# A nanobody against the tryptophan-bearing face of an EthD family reductase

A tryptophan was the landmark of this site on an EthD family reductase from a Rhodospirillaceae bacterium. It sat in a helical stretch rich in acidic and amide side chains, near a loop that also formed part of the surface facing the nanobody. All structures and binding effects described here were model predictions, and experiments might show something different.

Target sequence: MSENILVVLTNPVAGKEDEFNDWYSNIHIQEICQLSGFKSAQRFKLGDAQMGPGGAHGYLAIYEIDGDPAAALEALKAARPDLNMTDALDRDTTSVLTFGAITAKVTAS

Starting nanobody: EVQLQASGGGFVQPGGSLRLSCAASGATSGTYAMGWFRQAPGKEREFVSAIAIGGRETHYYADSVKGRFTISRDNSKNTVYLQMNSLRAEDTATYYCAWFIKESRGRLKTYWGQGTQVTVSS

The predicted pose of the binder on its target:
């Protein structure tokens, strides 16, 4: 019994961060989240507080997958010609990964 | 340059309806999406609904408004609408329309309206 997520790590093209965030936060995240196999989405920015040197990515999007991750990825692939994509996204450093939960969610009391 | 005129806000009782309008003028070629956002005092601006037209036309809704709000457009008038039904107190906010434009050389730019107040109170 596992919940699956899509993890997308990204950077803006240098000098285009405002365009990148406008596109991603206002439209792109909705377009992806509404595809077959996705049920939620949230964007995050790399924080100032870190345990060590920062990561190679300034931004993260996490999508919860509803059902089979392979089917969700196929839906994303099929949708790409119709997506509104910005030149402000640095495609060379974009990382797209799926993960499955291996524990129940643990919450603090 | 794009200029946005939003209207249709007002005071309404819970369960009531309002229809917002936003007319765009100026250099609107290159529009790939248009939509509505809202902001209550002391809160972040949040997404409400959008029409994306960069490929197949698709309508999007925030979970909090699905089934109650309907976005539509009239391309001949360069206008986007938000029909808001079954209004609740938590819908109280300033509503902003936005136009999303792909400008020359492929730059994406967002234009914002000045906002229209919606107040839902018994």

Residues are numbered sequentially along each chain, without an antibody numbering scheme. In the starting model, the binder's Leu108 lay against the target's tryptophan, Trp23. The binder's Ala33 and Phe100 covered the target's Ile27, while Tyr32 in CDR1 rested on Asn84 in the target loop. Framework residues Phe37, Phe47 and Tyr60 lined the target's helical surface from Asn26 to Gln34.

## CDR3 beside Trp23

Leu108Arg was predicted to be unfavorable for binding. The binder's leucine had packed against the target's Glu19, Trp23 and Thr86, with its backbone hydrogen-bonded to Glu19. With arginine there, the model could not place the nanobody reliably. A nearby glutamate might seem to invite a positive charge, but I inferred that this spot needed nonpolar packing more.

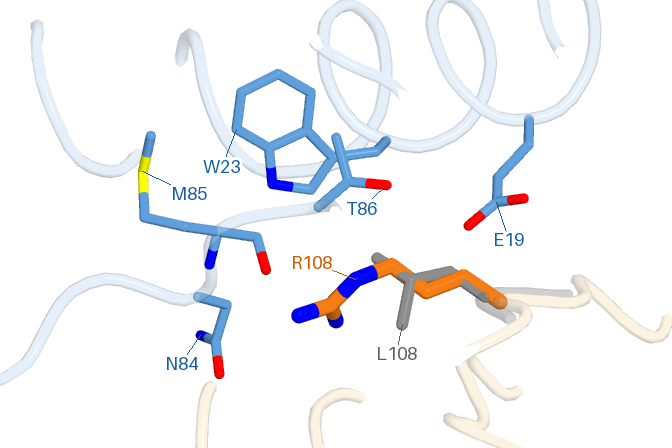
Leu108Arg, laid onto the earlier design's pose near the target's Glu19, Trp23 and Thr86, with the old side chain gray, the new one orange and target residues blue. Here and below, any dashes link polar atoms that lie close in one sampled model; the text counts only contacts that most of the models share.

Once Gly54Arg/Leu108Ile was introduced, the nanobody became a weaker binder in the prediction. Gly54, in CDR2, had only grazed the target's Asp82 and Asn84, so arginine added considerable bulk close to that loop. Isoleucine kept position 108 hydrophobic but moved the branch next to the backbone. No dependable pose emerged, and the loss could not be assigned to either replacement.

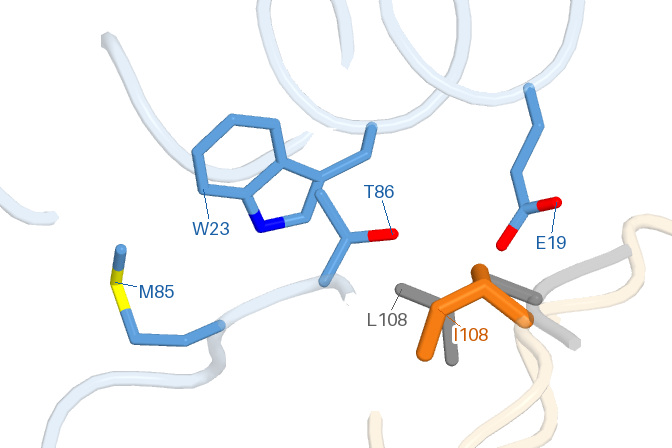
Leu108Ile with the target's Glu19, Trp23, Met85 and Thr86.

## CDR2 and CDR1 along the target loop

After Gly55His, modelled binding moved neither up nor down appreciably. The binder's glycine had only skimmed the target's Asp82, and histidine packed against it. There was evidently room for a side chain, but this added contact brought no clear benefit, and the glycine stayed.

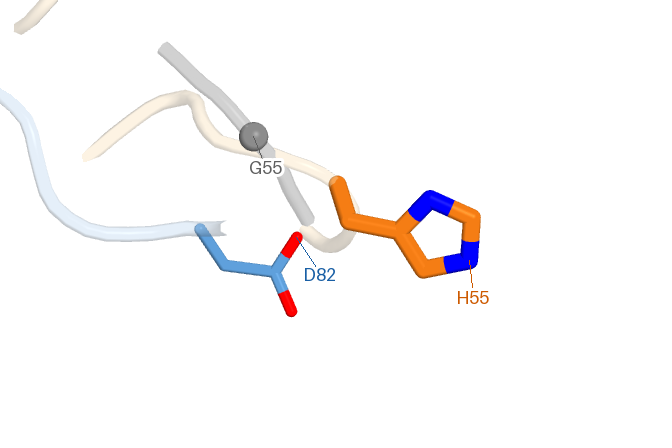
Gly55His beside the target's Asp82.

Under Tyr32Thr, predicted binding was worse. The binder's tyrosine had lain against the target's Asn84, and without it the placement of the nanobody became uncertain. Threonine retains a hydroxyl but lacks the ring's reach and flat surface, which were probably what mattered here.

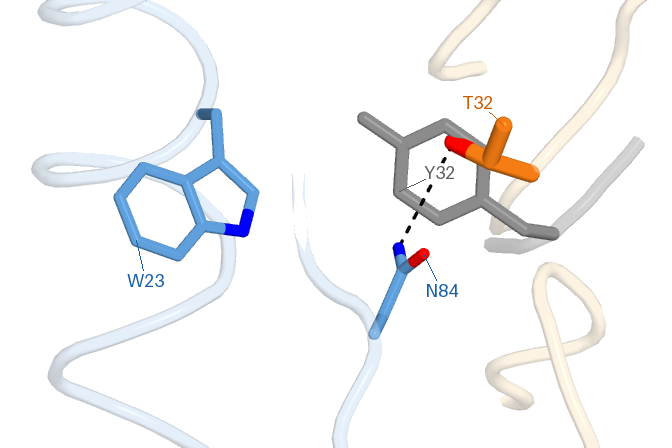
Tyr32Thr with the target's Trp23 and Asn84.

## CDR3 along the helix

Swapped into the starting design, Leu108Met greatly boosted predicted binding. Methionine kept the backbone hydrogen bond to the target's Glu19 and the packing on Trp23 and Thr86. It gave up packing on Glu19 and reached Asn84 and Met85 instead. Elsewhere, the binder's Gly55 formed a backbone-to-backbone hydrogen bond with Asp82, and its framework Trp112 settled against Asn26.

Methionine is unbranched and flexible, and its polarizable sulfur suits aromatic neighbors. It seemed to fit between the tryptophan and the loop better than leucine, without bringing in arginine's charge. This variant became the best design so far.

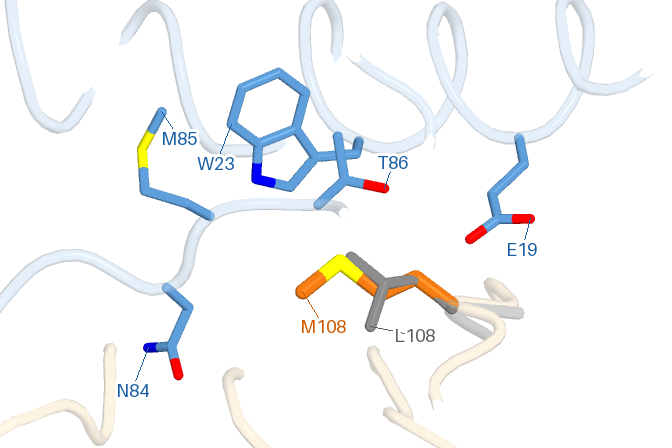
Leu108Met among the target's Glu19, Trp23, Asn84, Met85 and Thr86.

The binder with Thr110Ile was a far weaker predicted hit than the Met108 design. Its threonine had made only glancing contact with the target's Asp22 and Asn26, yet the variant had no trustworthy pose. Such light contacts did not explain so large a loss. Possibly the hydroxyl suited those polar neighbors, whereas a larger nonpolar group crowded them.

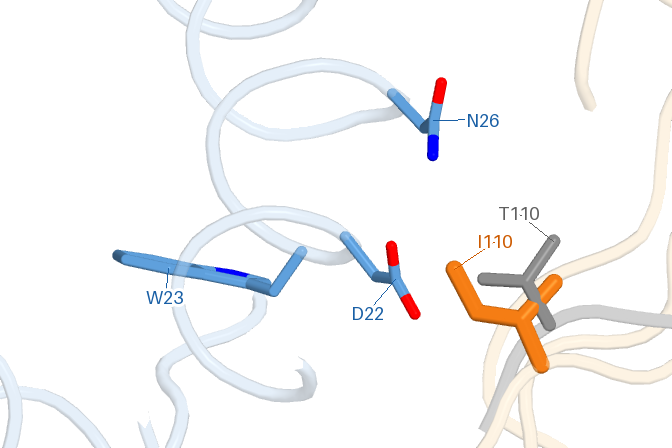
Thr110Ile near the target's Asp22, Trp23 and Asn26.

Phe100Thr was strongly unfavorable in the model. The binder's phenylalanine had covered the target's Asn26 and Ile27, and with threonine the complex could no longer be modelled with confidence. A short polar side chain would probably leave the hydrophobic Ile27 poorly covered.

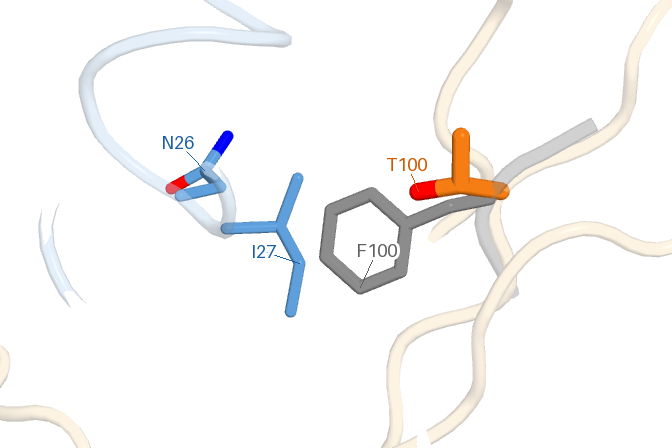
Phe100Thr, laid onto the earlier design's pose, with the target's Asn26 and Ile27.

## The contacts around Asn84 and Met85

With Ile53Gly/Met108Ile, the nanobody was expected to become a much weaker binder. Ile53, in CDR2, had hydrogen-bonded through its backbone to the target's Asn84, while Met108 had spanned Trp23 and the loop. The variant found no convincing pose. Glycine could still make that backbone bond but might loosen CDR2, and isoleucine lacks methionine's reach. Both variants carrying Ile108 had now fared poorly, although each had a second replacement that could have been responsible.

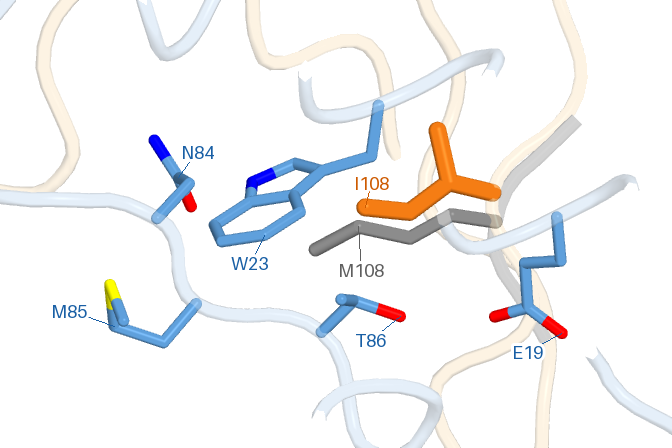
Met108Ile with the target's Glu19, Trp23, Asn84, Met85 and Thr86.

After Tyr32Asn/Lys102Arg, computed binding moved sharply downward. In the best design so far, the binder's Tyr32 packed on the target's Trp23 as well as Asn84, while Lys102 in CDR3 just brushed Met85. The model gave no reliable arrangement for the variant. Given the result with Tyr32Thr, I suspected the lost ring, but a contribution from the arginine could not be excluded.

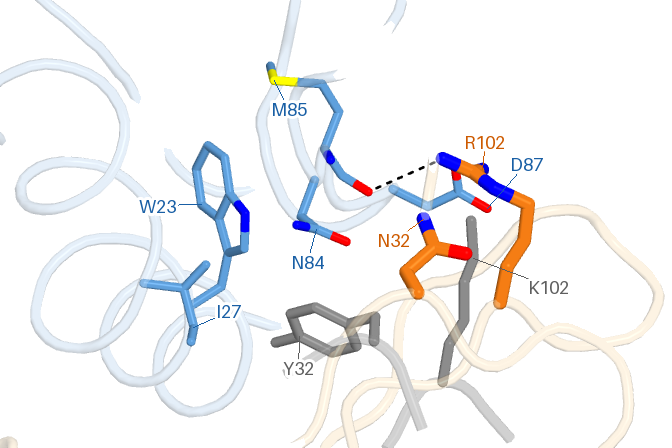
Tyr32Asn/Lys102Arg with the target's Trp23, Ile27, Asn84, Met85 and Asp87.

## CDR2 around Asp82

Under Thr58Ile, predicted binding to the target was better. The binder's threonine had made no consistent contact, whereas isoleucine packed on the target's Asp82. The binder's Arg56 also gained packing and a backbone hydrogen bond with Asp82, while Gly55 lost its bond to that residue.

Even an aspartate offers carbon atoms to pack against, and the slightly longer side chain apparently reached this one and helped reseat CDR2. Ile58 was carried forward with Met108.

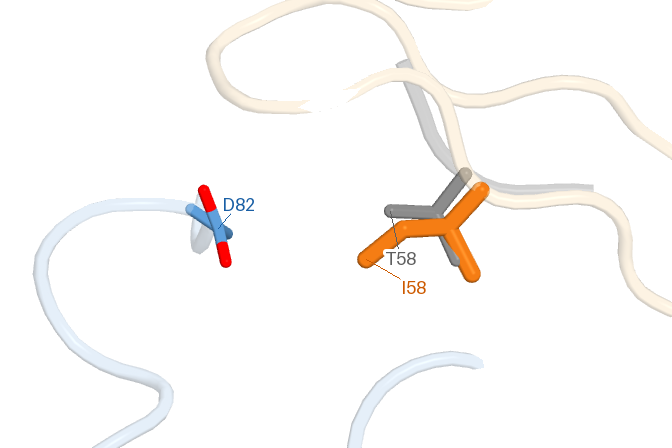
Thr58Ile next to the target's Asp82.

Placed in this design, Gly54Ala impaired modelled binding. The binder's glycine had lightly touched the target's Asn84. Alanine packed on Asp82, and the binder's Ile53 regained its backbone hydrogen bond to Asn84, which the Ile58 design had lacked. These added contacts did not account for the decline, though the methyl group may have restricted the loop's backbone at some cost.

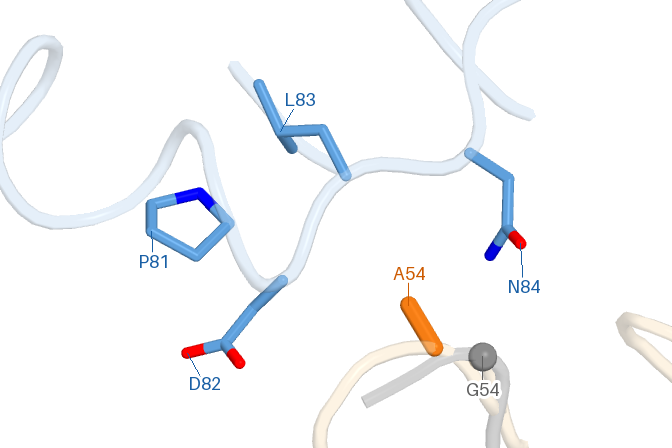
Gly54Ala beside the target's Pro81, Asp82, Leu83 and Asn84.

The binder with Arg56Tyr/Phe100Val was a much poorer predicted hit than the best design so far. Its Arg56 had engaged the target's Asp82 through packing, a backbone hydrogen bond and a salt bridge, and tyrosine could not supply the charge. Valine at position 100 offered far less surface for the target's Asn26 and Ile27 than phenylalanine had. The pose became unreliable, and either replacement could have caused that.

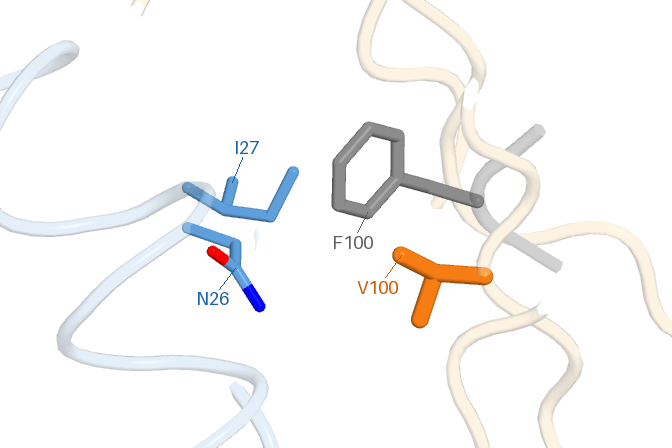
Phe100Val with the target's Asn26 and Ile27.

Ile58His had essentially no effect on predicted binding. Histidine kept the packing on the target's Asp82 and added a hydrogen bond to it, but the binder's Arg56 stopped packing there. The gain and loss may have cancelled out, and isoleucine was retained.

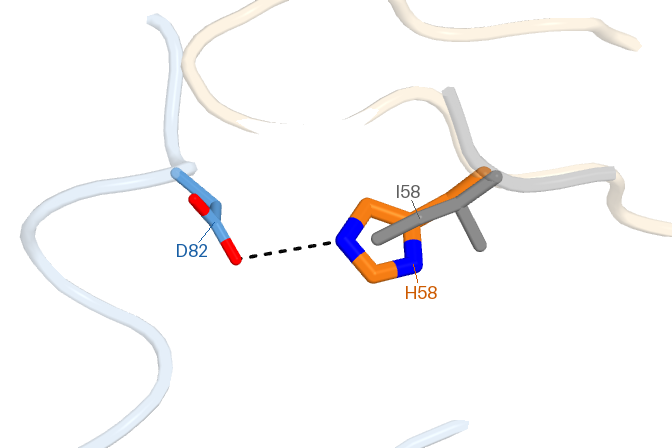
Ile58His beside the target's Asp82.

Once Gly54Ala/Gly55Arg was introduced, the nanobody became a tighter binder in the model. Both glycines had been at the margin of the target loop. Arg55 now formed a salt bridge with the target's Asp82, packed on Pro81 and made a backbone-to-backbone hydrogen bond with that proline. Ala54 packed on Asp82, and the binder's Ile53 again bonded to Asn84, while Arg56 lost its backbone bond to Asp82.

Because Gly54Ala alone had lowered predicted binding in the same background, the arginine evidently made the difference. Its long chain and firm positive charge suited a proline next to an aspartate, offering more than the mostly neutral histidine tried earlier. Whether it needed the alanine beside it was not tested. Both replacements were carried forward.

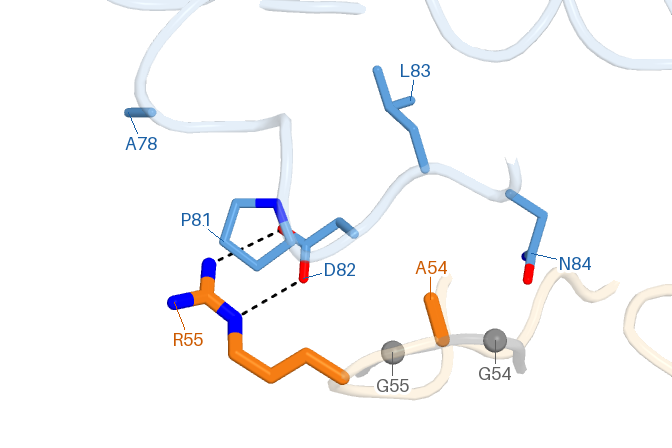
Gly54Ala/Gly55Arg with the target's Ala78, Pro81, Asp82, Leu83 and Asn84.

## The Ile27 patch and the acidic flanks

After Ala52Val/Phe100Met, computed binding stayed about level. The binder's Ala52 had scarcely reached the target's Glu31, whereas valine packed on both Glu31 and Ile27. Met100 preserved the contacts with Asn26 and Ile27. The binder's Thr110 gained a hydrogen bond to Asn26, and its Ala33 lost contact with Ile27.

An aromatic ring at position 100 was therefore not indispensable, at least with Val52 present. A long nonpolar side chain seemed able to serve, though the valine may have compensated for it. Neither replacement was kept.

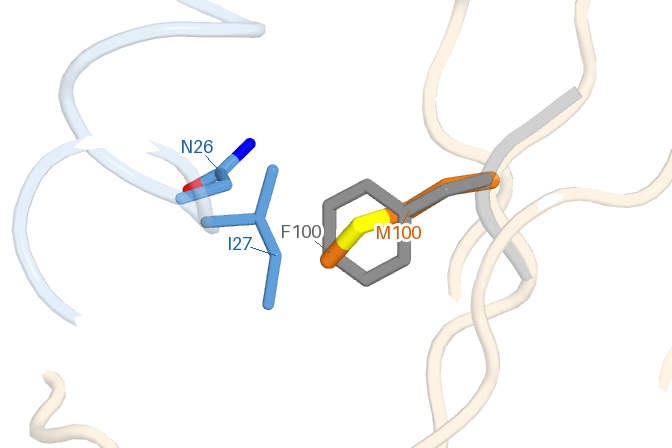
Phe100Met against the target's Asn26 and Ile27.

Under Ile58His, now in the design carrying Ala54 and Arg55, predicted binding was worse. Where isoleucine had packed on the target's Asp82, histidine made only marginal contact. The binder's Arg55 lost its backbone bond to Pro81, and Arg56 lost both its packing and its salt bridge with Asp82. A replacement that had been neutral earlier thus became costly, perhaps because the more crowded CDR2 could no longer accommodate the ring.

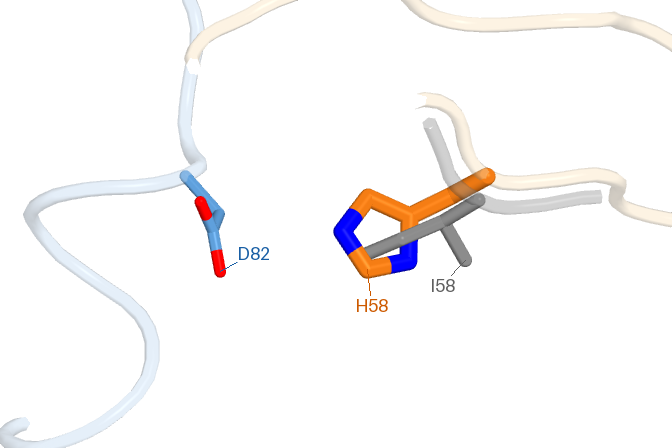
Ile58His near the target's Asp82.

Swapped into the best design so far, Arg107Tyr did not appreciably alter modelled binding. Both side chains at this CDR3 position packed on the target's Glu19. The arginine had shown no salt bridge there, which may explain why its charge was dispensable. It stayed in place.

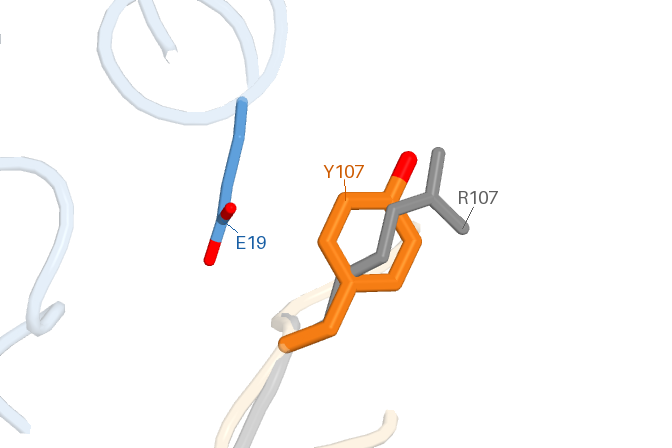
Arg107Tyr beside the target's Glu19.

## The design and the surface it covered

The best design overall carried Gly54Ala/Gly55Arg/Thr58Ile/Leu108Met. It was predicted to bind far better than the starting nanobody, and its interface was modelled with confidence.

Final nanobody: EVQLQASGGGFVQPGGSLRLSCAASGATSGTYAMGWFRQAPGKEREFVSAIAIARREIHYYADSVKGRFTISRDNSKNTVYLQMNSLRAEDTATYYCAWFIKESRGRMKTYWGQGTQVTVSS

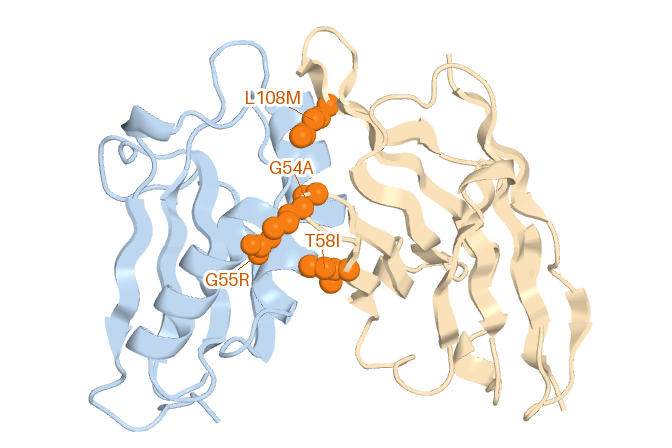
The whole final complex, with the target pale blue, the binder pale orange and the side chains that differ from the start shown as orange spheres.

The predictions favored a flexible, unbranched hydrophobic residue at binder position 108, where methionine linked the target's Trp23 to its Asn84–Thr86 loop. They also favored tyrosine at 32 against Asn84, and a large nonpolar side chain at 100 over Asn26 and Ile27, either phenylalanine or, alongside Val52, methionine. Threonine suited position 110, where it hydrogen-bonded to the target's Asp22 in the final model. The binder's Phe37, Phe47, Tyr60, Tyr61 and Trp112 completed the contact from Asn26 to Gln34, but were never varied.

Around the target's Pro81 and Asp82, the predictions favored positive charge supported by packing, with arginines at binder positions 55 and 56 and isoleucine at 58. Charge appeared less important at 107, which accepted tyrosine. The models argued against arginine at 108, short polar residues at 32 or 100, and isoleucine at 110, and more tentatively against isoleucine at 108. Within CDR2, they disfavored Ala54 without Arg55, and His58 once that pair was present.